Biochemist: The target is Hcp, a type VI secretion system protein from Lonsdalea: MSNMIYLKLTGKKQGLISSGCSNMNSTGKRFHLSHDNEICVYKLINTLSRDDYDPFRHVDIIKPIDKSTPLLANALNEKERLTCEFFFFRTVEYGRKELYFKFILQNAFLTDIRFIYPNSLLNIDCNPHESISFAYSSAIFEHVKGQTRSLLTGNESVQQSDYI

The starting design is a 78-residue minibinder: NRRERRERQEDREFLRIMDNFIAASDALYEYYVRQADENDLSEEELDELSAEYEEDVAQLEAALQAQLRALQRKYRSQ

Co-folded model of the target and the binder:
């Protein structure tokens, strides 16, 4: 049982870059979602800080090498504008997967791609993967199904106190 | 200049296309999750519901791709 993150990645020039990136069959659950056109994200780090000297915020992810890899290299080289939709799933009662959080980057672009090919002679627990860094100027945070308060919902986010 | 203004307009249209796609995708997901949660469906009916969702997602994504290709044609460099 694990929490899963999926990325739907769309570029202004290349279109749906995440198309065909996941081939996992998710059958055997009650209702299941197809992630065939979404990138599986192994790890995501997003830091929200008050730093007056950093003009851009960054998101770093770890993902498998997949069909998106050459398209991402092109997007980096061309500084293609991107929309990144991160879908966060959790396991709930009876083994169902439930979307509980969305994190959306707009006006984003790639800053770094690192390809990681671990030493196969001594490495039994690490497959080839890549680190992707995005810079963005705006983001939307949405909590799905209203079980907790939304932090950024249009211009009403200032009216709600998340501290109690 | 005209090139910068045209690029800003293209970016605004891209964002509008993405906003509409995201809203439609959210509505689609909520509808199918509600059907699965609120009805007493058999395993076979849940599989059919999942297949319908996948088909609708594919249609929505195909429409997205078509809109982005049209955007590219509209703003292709001369």
């Amino acid at each position: 049982m694990s929490n899963m993150i999926y990325l739907k990645l769309t570029g202004k020039k290349q279109g749906l870059i995440s198309s065909g990136c996941s081939n996992m069959n998710s059958t055997g659950k009650r209702f299941h979602l197809s992630h065939d056109n979404e990138i599986c994200v192994y790890k995501l780090i997003n830091t929200l800080s008050r730093d007056d000297y950093d003009p851009f915020r960054h998101v770093d992810i770890i993902k498998p090498i997949d069909k998106s890899t050459p398209l991402l290299a092109n997007a980096l080289n061309e500084k293609e504008r991107l929309t990144c939709e991160f879908f966060f799933f959790r396991t709930v009662e009876y083994g169902r997967k439930e979307l509980y959080f969305k994190f959306i980057l707009q006006n984003a672009f790639l800053t770094d791609i690192r390809f990681i090919y671990p030493n196969s002679l001594l490495n039994i627990d690490c497959n080839p993967h890549e680190s992707i860094s995005f810079a963005y100027s705006s983001a939307i945070f949405e909590h799905v199904k209203g079980q907790t308060r939304s932090l950024l919902t249009g211009n009403e986010s200032v009216q709600q106190s998340d501290y109690i | 200049n005209r090139r910068e203004r045209r690029e800003r307009q293209e970016d605004r249209e891209f964002l509008r296309i993405m906003d509409n796609f995201i809203a439609a995708s959210d509505a689609l997901y909520e509808y199918y999750v509600r059907q699965a949660d609120e009805n007493d469906l058999s395993e076979e009916e849940l599989d059919e519901l999942s297949a319908e969702y996948e088909e609708d997602v594919a249609q929505l994504e195909a429409a997205l791709q078509a809109q982005l290709r049209a955007l590219q044609r509209k703003y292709r460099s001369q």

Where does it sit?

Structural biologist: Its two helices lie across the target's strands and neighboring loops. Helix 1 runs from target K12 past T83 and Q106 to F31, and helix 2 returns by way of target H32, S34 and L16. All structures and binding changes here are computed, with nothing measured in the lab.

Biochemist: Is L64A likely to make the binder stickier?

Structural biologist: No, it is predicted to be far less sticky, with no reliable placement on the target. L64, in helix 2, only grazes target T10, which hardly explains the loss. The leucine may help hold the helices together.

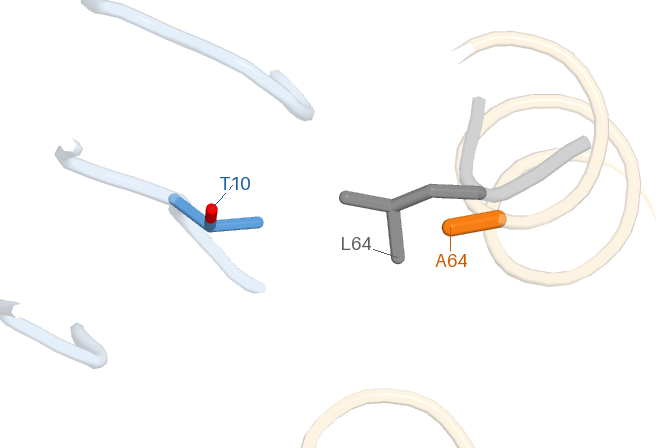
L64A near target T10, overlaid on the parent's pose, with the old side chain gray, the new one orange and target residues blue. Dashes in these pictures mark polar contacts in a single prediction; a bond that most other predictions lack is treated as absent in the text.

Biochemist: Do M18T and E43D give better affinity than the parent sequence has?

Structural biologist: Yes, better predicted affinity, so both carry forward. In helix 1, T18 keeps methionine's packing against target T10 and T83 and adds a hydrogen bond to T83. Position 43 only brushes target K29 either way. A small hydroxyl-bearing residue plausibly suits those threonines, but the mutations come together, so neither gets sole credit.

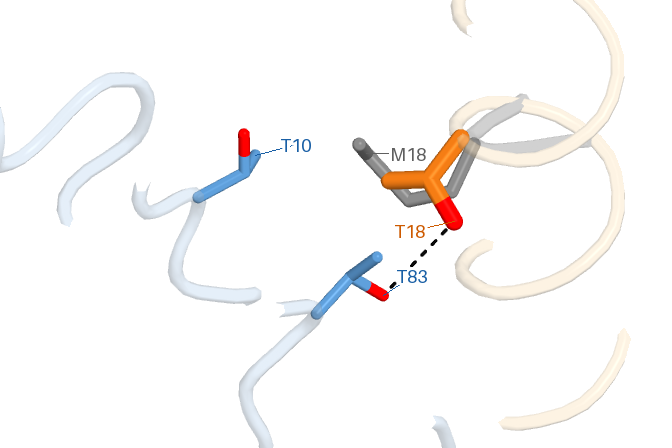
M18T with target T10 and T83.

Biochemist: Could L46Y cost the binder some grip?

Structural biologist: No, the modelled grip stays about as before. L46, in helix 2, just reaches target K29, while tyrosine rests against target F31. The new aromatic contact brings no clear benefit, so leucine stays.

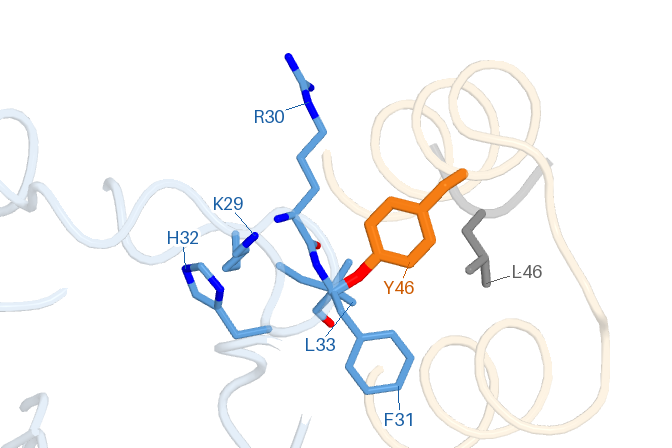
L46Y beside target residues K29 through L33.

Biochemist: Do L15Q and L46R impair binding?

Structural biologist: Yes, predicted binding is severely impaired, and the binder has no dependable pose. L15, in helix 1, normally lies against target Q106, while L46 is peripheral. Glutamine may give up useful hydrophobic packing, and arginine may be repelled by target K29 and R30. Either could be responsible.

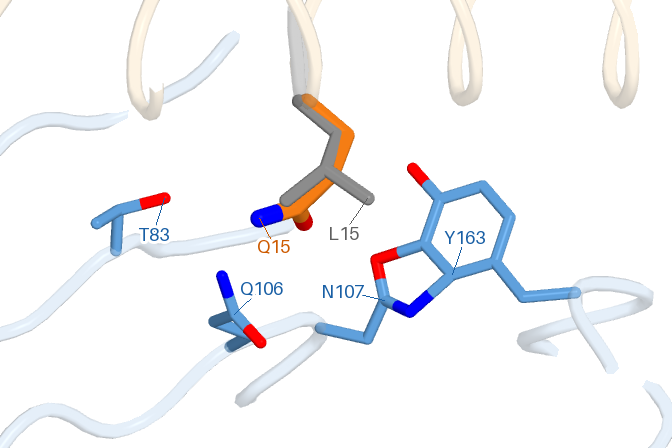
L15Q overlaid on the parent's pose, near target T83, Q106 and N107.

Biochemist: R8Y: keep or toss?

Structural biologist: Either, since predicted binding is essentially unaffected. Binder R8, early in helix 1, touches target D162, whereas tyrosine finds no lasting partner. Binder D11 gains a salt bridge to target R81. The arginine's contact seems dispensable, but the parent sequence stands.

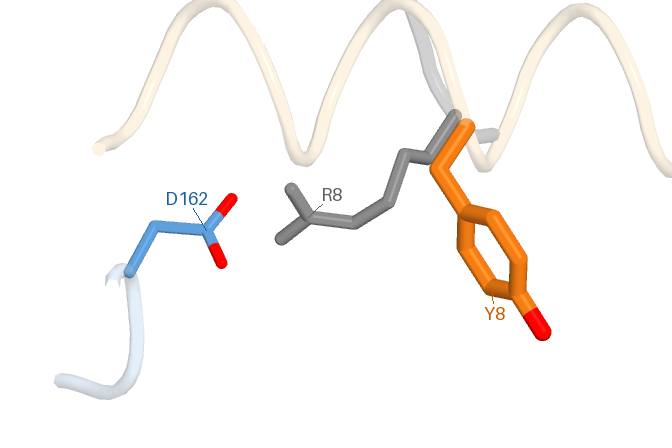
R8Y with target D162.

Biochemist: What do L15A and I22Y do to binding?

Structural biologist: They greatly weaken it in the prediction. A15 retains only a trace of leucine's contact with target Q106. In mid-helix 1, I22 packs against target E85 and I104; tyrosine instead reaches target K8, T10 and T83, making hydrogen bonds. The binder shifts, and loses contact with target L99 and S34. The ring may be too bulky, though L15A could also contribute. Added hydrogen bonds don't guarantee a better design.

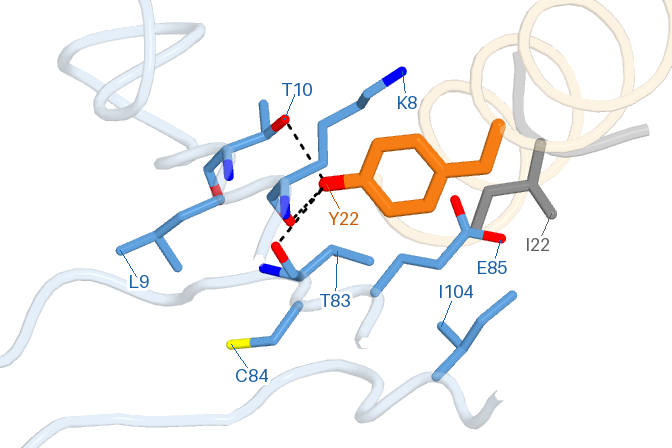
I22Y among target K8, T10, T83, E85 and I104.

Biochemist: Is E61M likely to make the binder stickier?

Structural biologist: No, much less sticky by prediction, and its position becomes uncertain. E61, in helix 2, forms a salt bridge with target K8, hydrogen-bonds to target N37 and lies against target L16. Methionine has similar reach but no carboxylate, so the polar interactions probably matter.

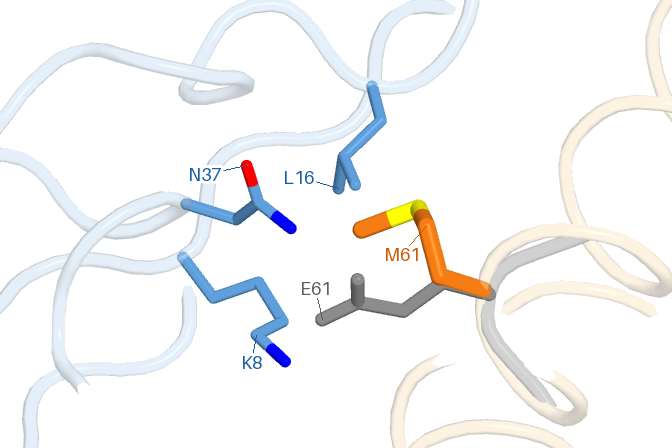
E61M overlaid on the parent's pose, with target K8, L16 and N37.

Biochemist: Does R8Y with F21L give better affinity than the parent sequence has?

Structural biologist: No, computed affinity is about equal, and neither is adopted. Y8 again loses target D162. F21, in helix 1, leans on target K8, a contact leucine doesn't maintain, and binder Q65 lets go of target L16. Since R8Y alone is neutral, the ring at 21 also seems nonessential.

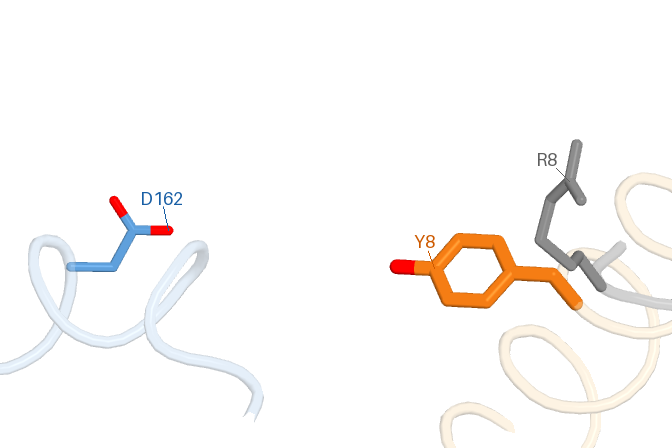
R8Y next to target D162.

Biochemist: Could F14N cost the binder some grip?

Structural biologist: Yes, the predicted grip loosens drastically, leaving no trustworthy pose. F14, in helix 1, nestles among target T10, G11, K12, R81 and L82. It looks like a hydrophobic anchor, covering backbone and the nonpolar parts of side chains in a way that small, polar asparagine cannot.

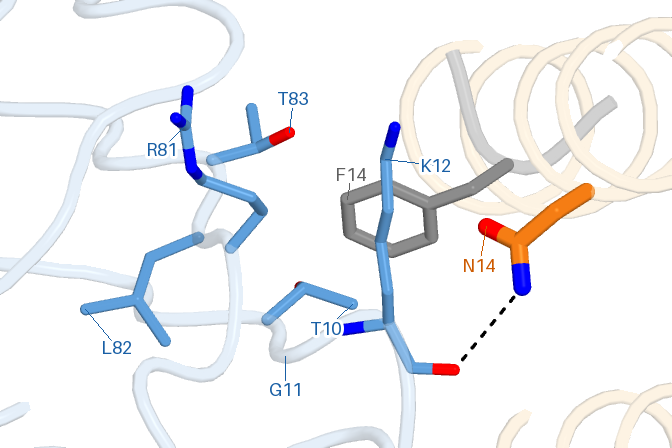
F14N with target T10, G11, K12, R81, L82 and T83.

Biochemist: Does E54N impair binding?

Structural biologist: No, it improves predicted binding and joins the parent sequence. E54, in helix 2, hydrogen-bonds to the backbone of target S34. Asparagine keeps that bond and adds one to the backbone of target H32, probably because its short amide can both donate and accept. Binder D47 also bonds to target H32, and binder D11 pairs with target R81.

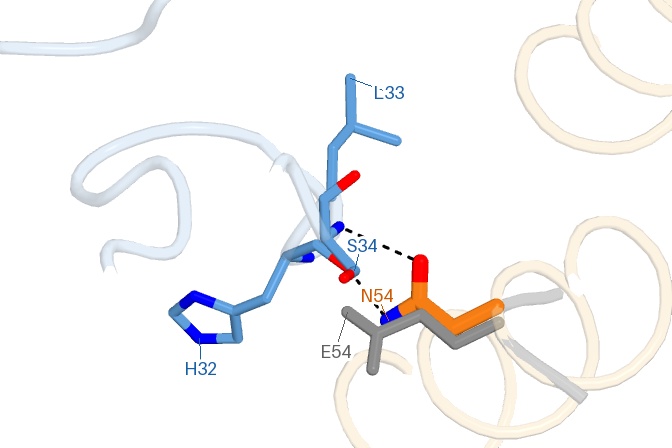
E54N with target H32, L33 and S34.

Biochemist: L15A by itself: keep or toss?

Structural biologist: Toss, because predicted binding worsens. Leucine's packing on target Q106 gives way to a glancing contact with target N107, and binder D47 and L64 lose their contacts too. Leucine's bulk appears useful. The earlier pairing with I22Y fares worse still, hinting that tyrosine adds harm, although the parent differs.

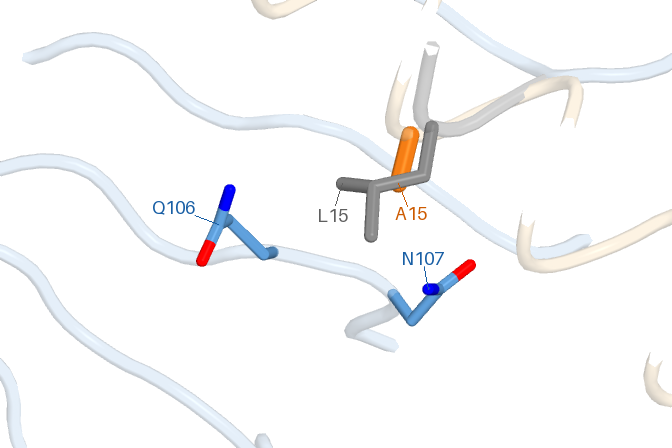
L15A with target Q106 and N107.

Biochemist: What does D19N do to binding?

Structural biologist: It strengthens modelled binding, so it carries forward. Both residues hydrogen-bond from helix 1 to target Q106, so the contacts don't explain the gain. Perhaps a neutral amide is easier to strip of water than a carboxylate.

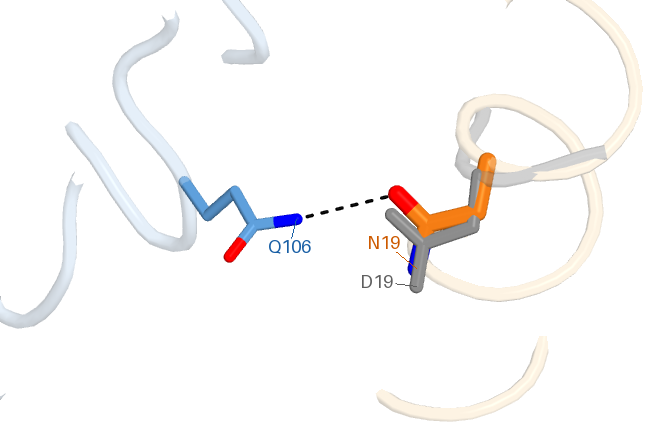
D19N with target Q106.

Biochemist: Are F14Y and N54Q likely to make the binder stickier?

Structural biologist: No, the prediction is far less sticky. Y14 hydrogen-bonds to target T83 but keeps only target K12 from phenylalanine's broad packing. Binder T18 loses its own bond to T83, and L15 leaves target Q106. The longer Q54 keeps the backbone bond to target H32 but loses the one to S34. Both spots may need an exact fit, though I can't divide the blame.

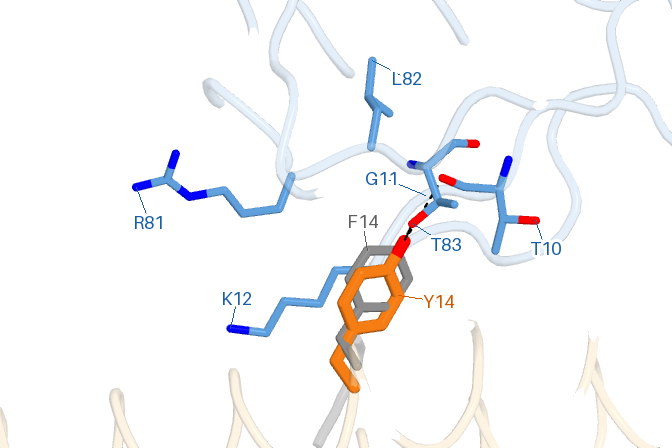
F14Y with target T10, G11, K12, R81, L82 and T83.

Biochemist: Do N19A and V33S give better affinity than the parent sequence has?

Structural biologist: No, poorer predicted affinity. Alanine can't hydrogen-bond to target Q106. V33, late in helix 1, packs against target R30 and F31, while serine touches target K29 instead, and binder A36 and D37 lose hold of R30. The missing bond, the disturbed loop contacts or both could account for it.

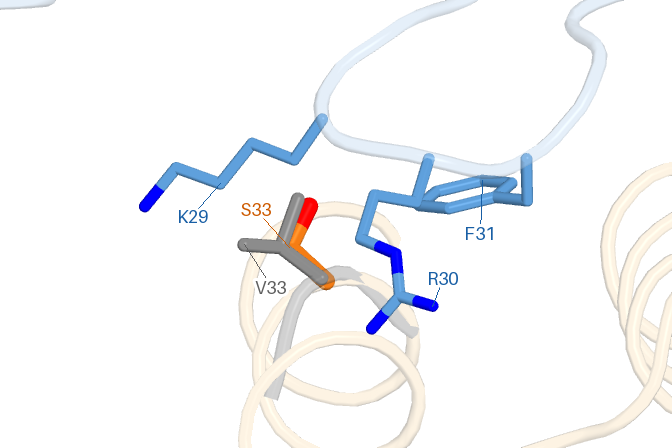
V33S with target K29, R30 and F31.

Biochemist: Could E10D cost the binder some grip?

Structural biologist: Yes, the computed grip loosens. E10, in helix 1, makes salt bridges with target K12 and K13, whereas aspartate scarcely reaches K12. The charge is the same, so length seems to be what counts.

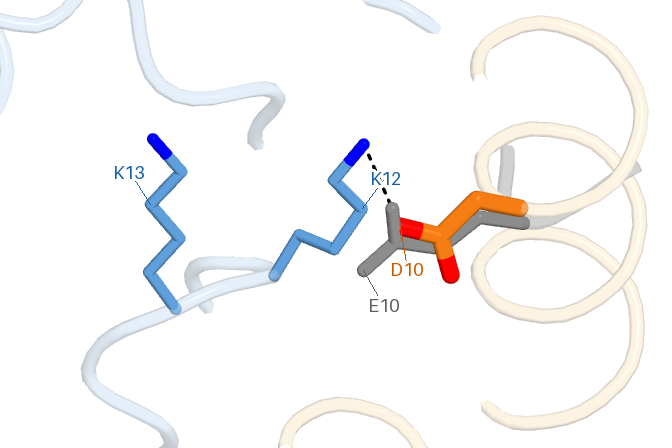
E10D with target K12 and K13.

Biochemist: Do L46D and E61S impair binding?

Structural biologist: Yes, predicted binding is badly impaired. D46 trades leucine's faint contacts for a hydrogen bond to the backbone of target F31. S61 loses the salt bridge to target K8 and the bond to target N37. Given E61M, I suspect the missing glutamate, though L46D isn't tested alone.

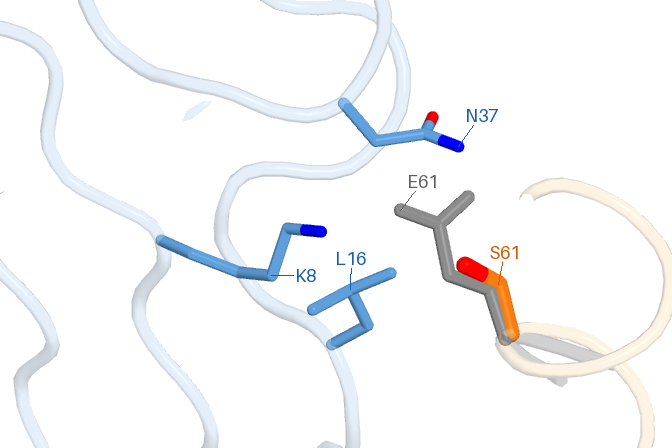
E61S with target K8, L16 and N37.

Biochemist: Y53N: keep or toss?

Structural biologist: Toss, as modelled binding worsens. Y53, in helix 2, spans target F31 and L33, while asparagine reaches only F31. Nearby contacts rearrange, with binder A36 and D37 leaving target R30. This hydrophobic patch seems to prefer a broad ring.

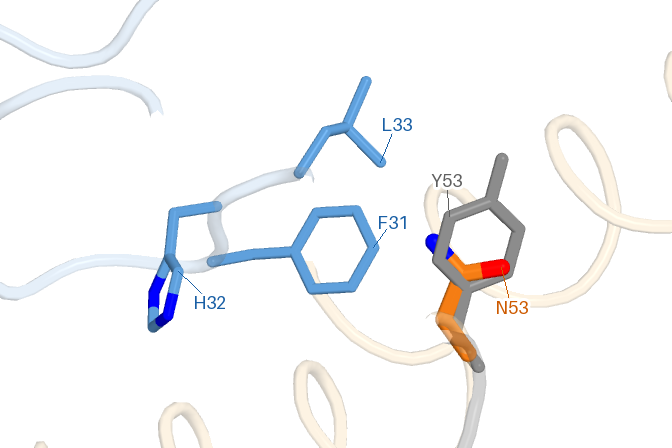
Y53N with target F31, H32 and L33.

Biochemist: What do T18L and D37Y do to binding?

Structural biologist: They sharply weaken predicted binding, and no convincing pose emerges. Leucine can't make T18's hydrogen bond to target T83, and tyrosine can't replace the salt bridge from D37, at the end of helix 1, to target R30. The starting methionine lacks that hydrogen bond too and still docks, so its absence alone seems an insufficient explanation. Leucine's shape or D37Y may matter.

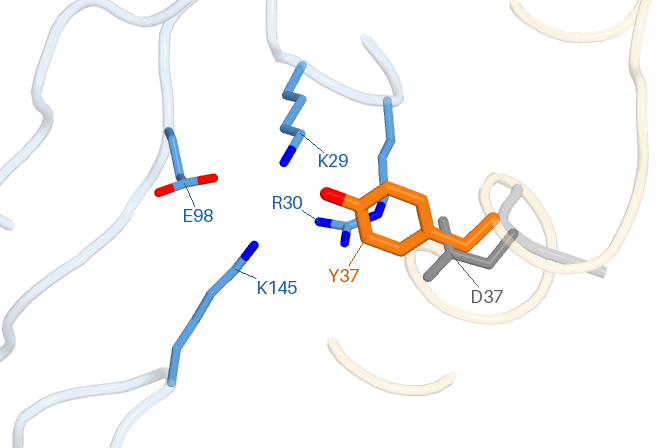
D37Y overlaid on the parent's pose, near target K29, R30, E98 and K145.

Biochemist: Which design comes out best?

Structural biologist: The one carrying M18T, D19N, E43D and E54N. It is predicted to bind far better than the start, with a confidently modelled interface.

Its sequence is: NRRERRERQEDREFLRITNNFIAASDALYEYYVRQADENDLSDEELDELSAEYNEDVAQLEAALQAQLRALQRKYRSQ

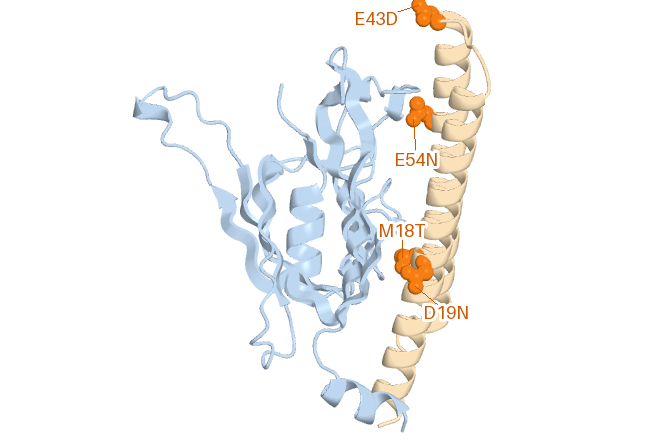
The final complex, with the target pale blue, the binder pale orange and side chains that differ from the start as orange spheres.

Biochemist: So what does this target want from a binder?

Structural biologist: The predictions favor hydrophobic packing from F14 between target K12 and L82, L15 against target Q106, and Y53 over target F31 and L33, along with leucine at 64. They favor glutamates at 10 and 61, long enough to reach the target's lysines. Short, neutral hydrogen-bonding residues suit the polar spots: N19 at target Q106, N54 at the target backbone around H32 and S34, and probably T18 at target T83.

They argue against shrinking those hydrophobic residues, shortening E10 or removing E61's charge. On evidence from paired mutations only, they also discourage tyrosine at 14 or 22, glutamine at 54, and giving up V33 or D37 beside target R30. Positions 8 and 21 look more forgiving, and 46 accepts tyrosine, though both designs with a charge there fare badly.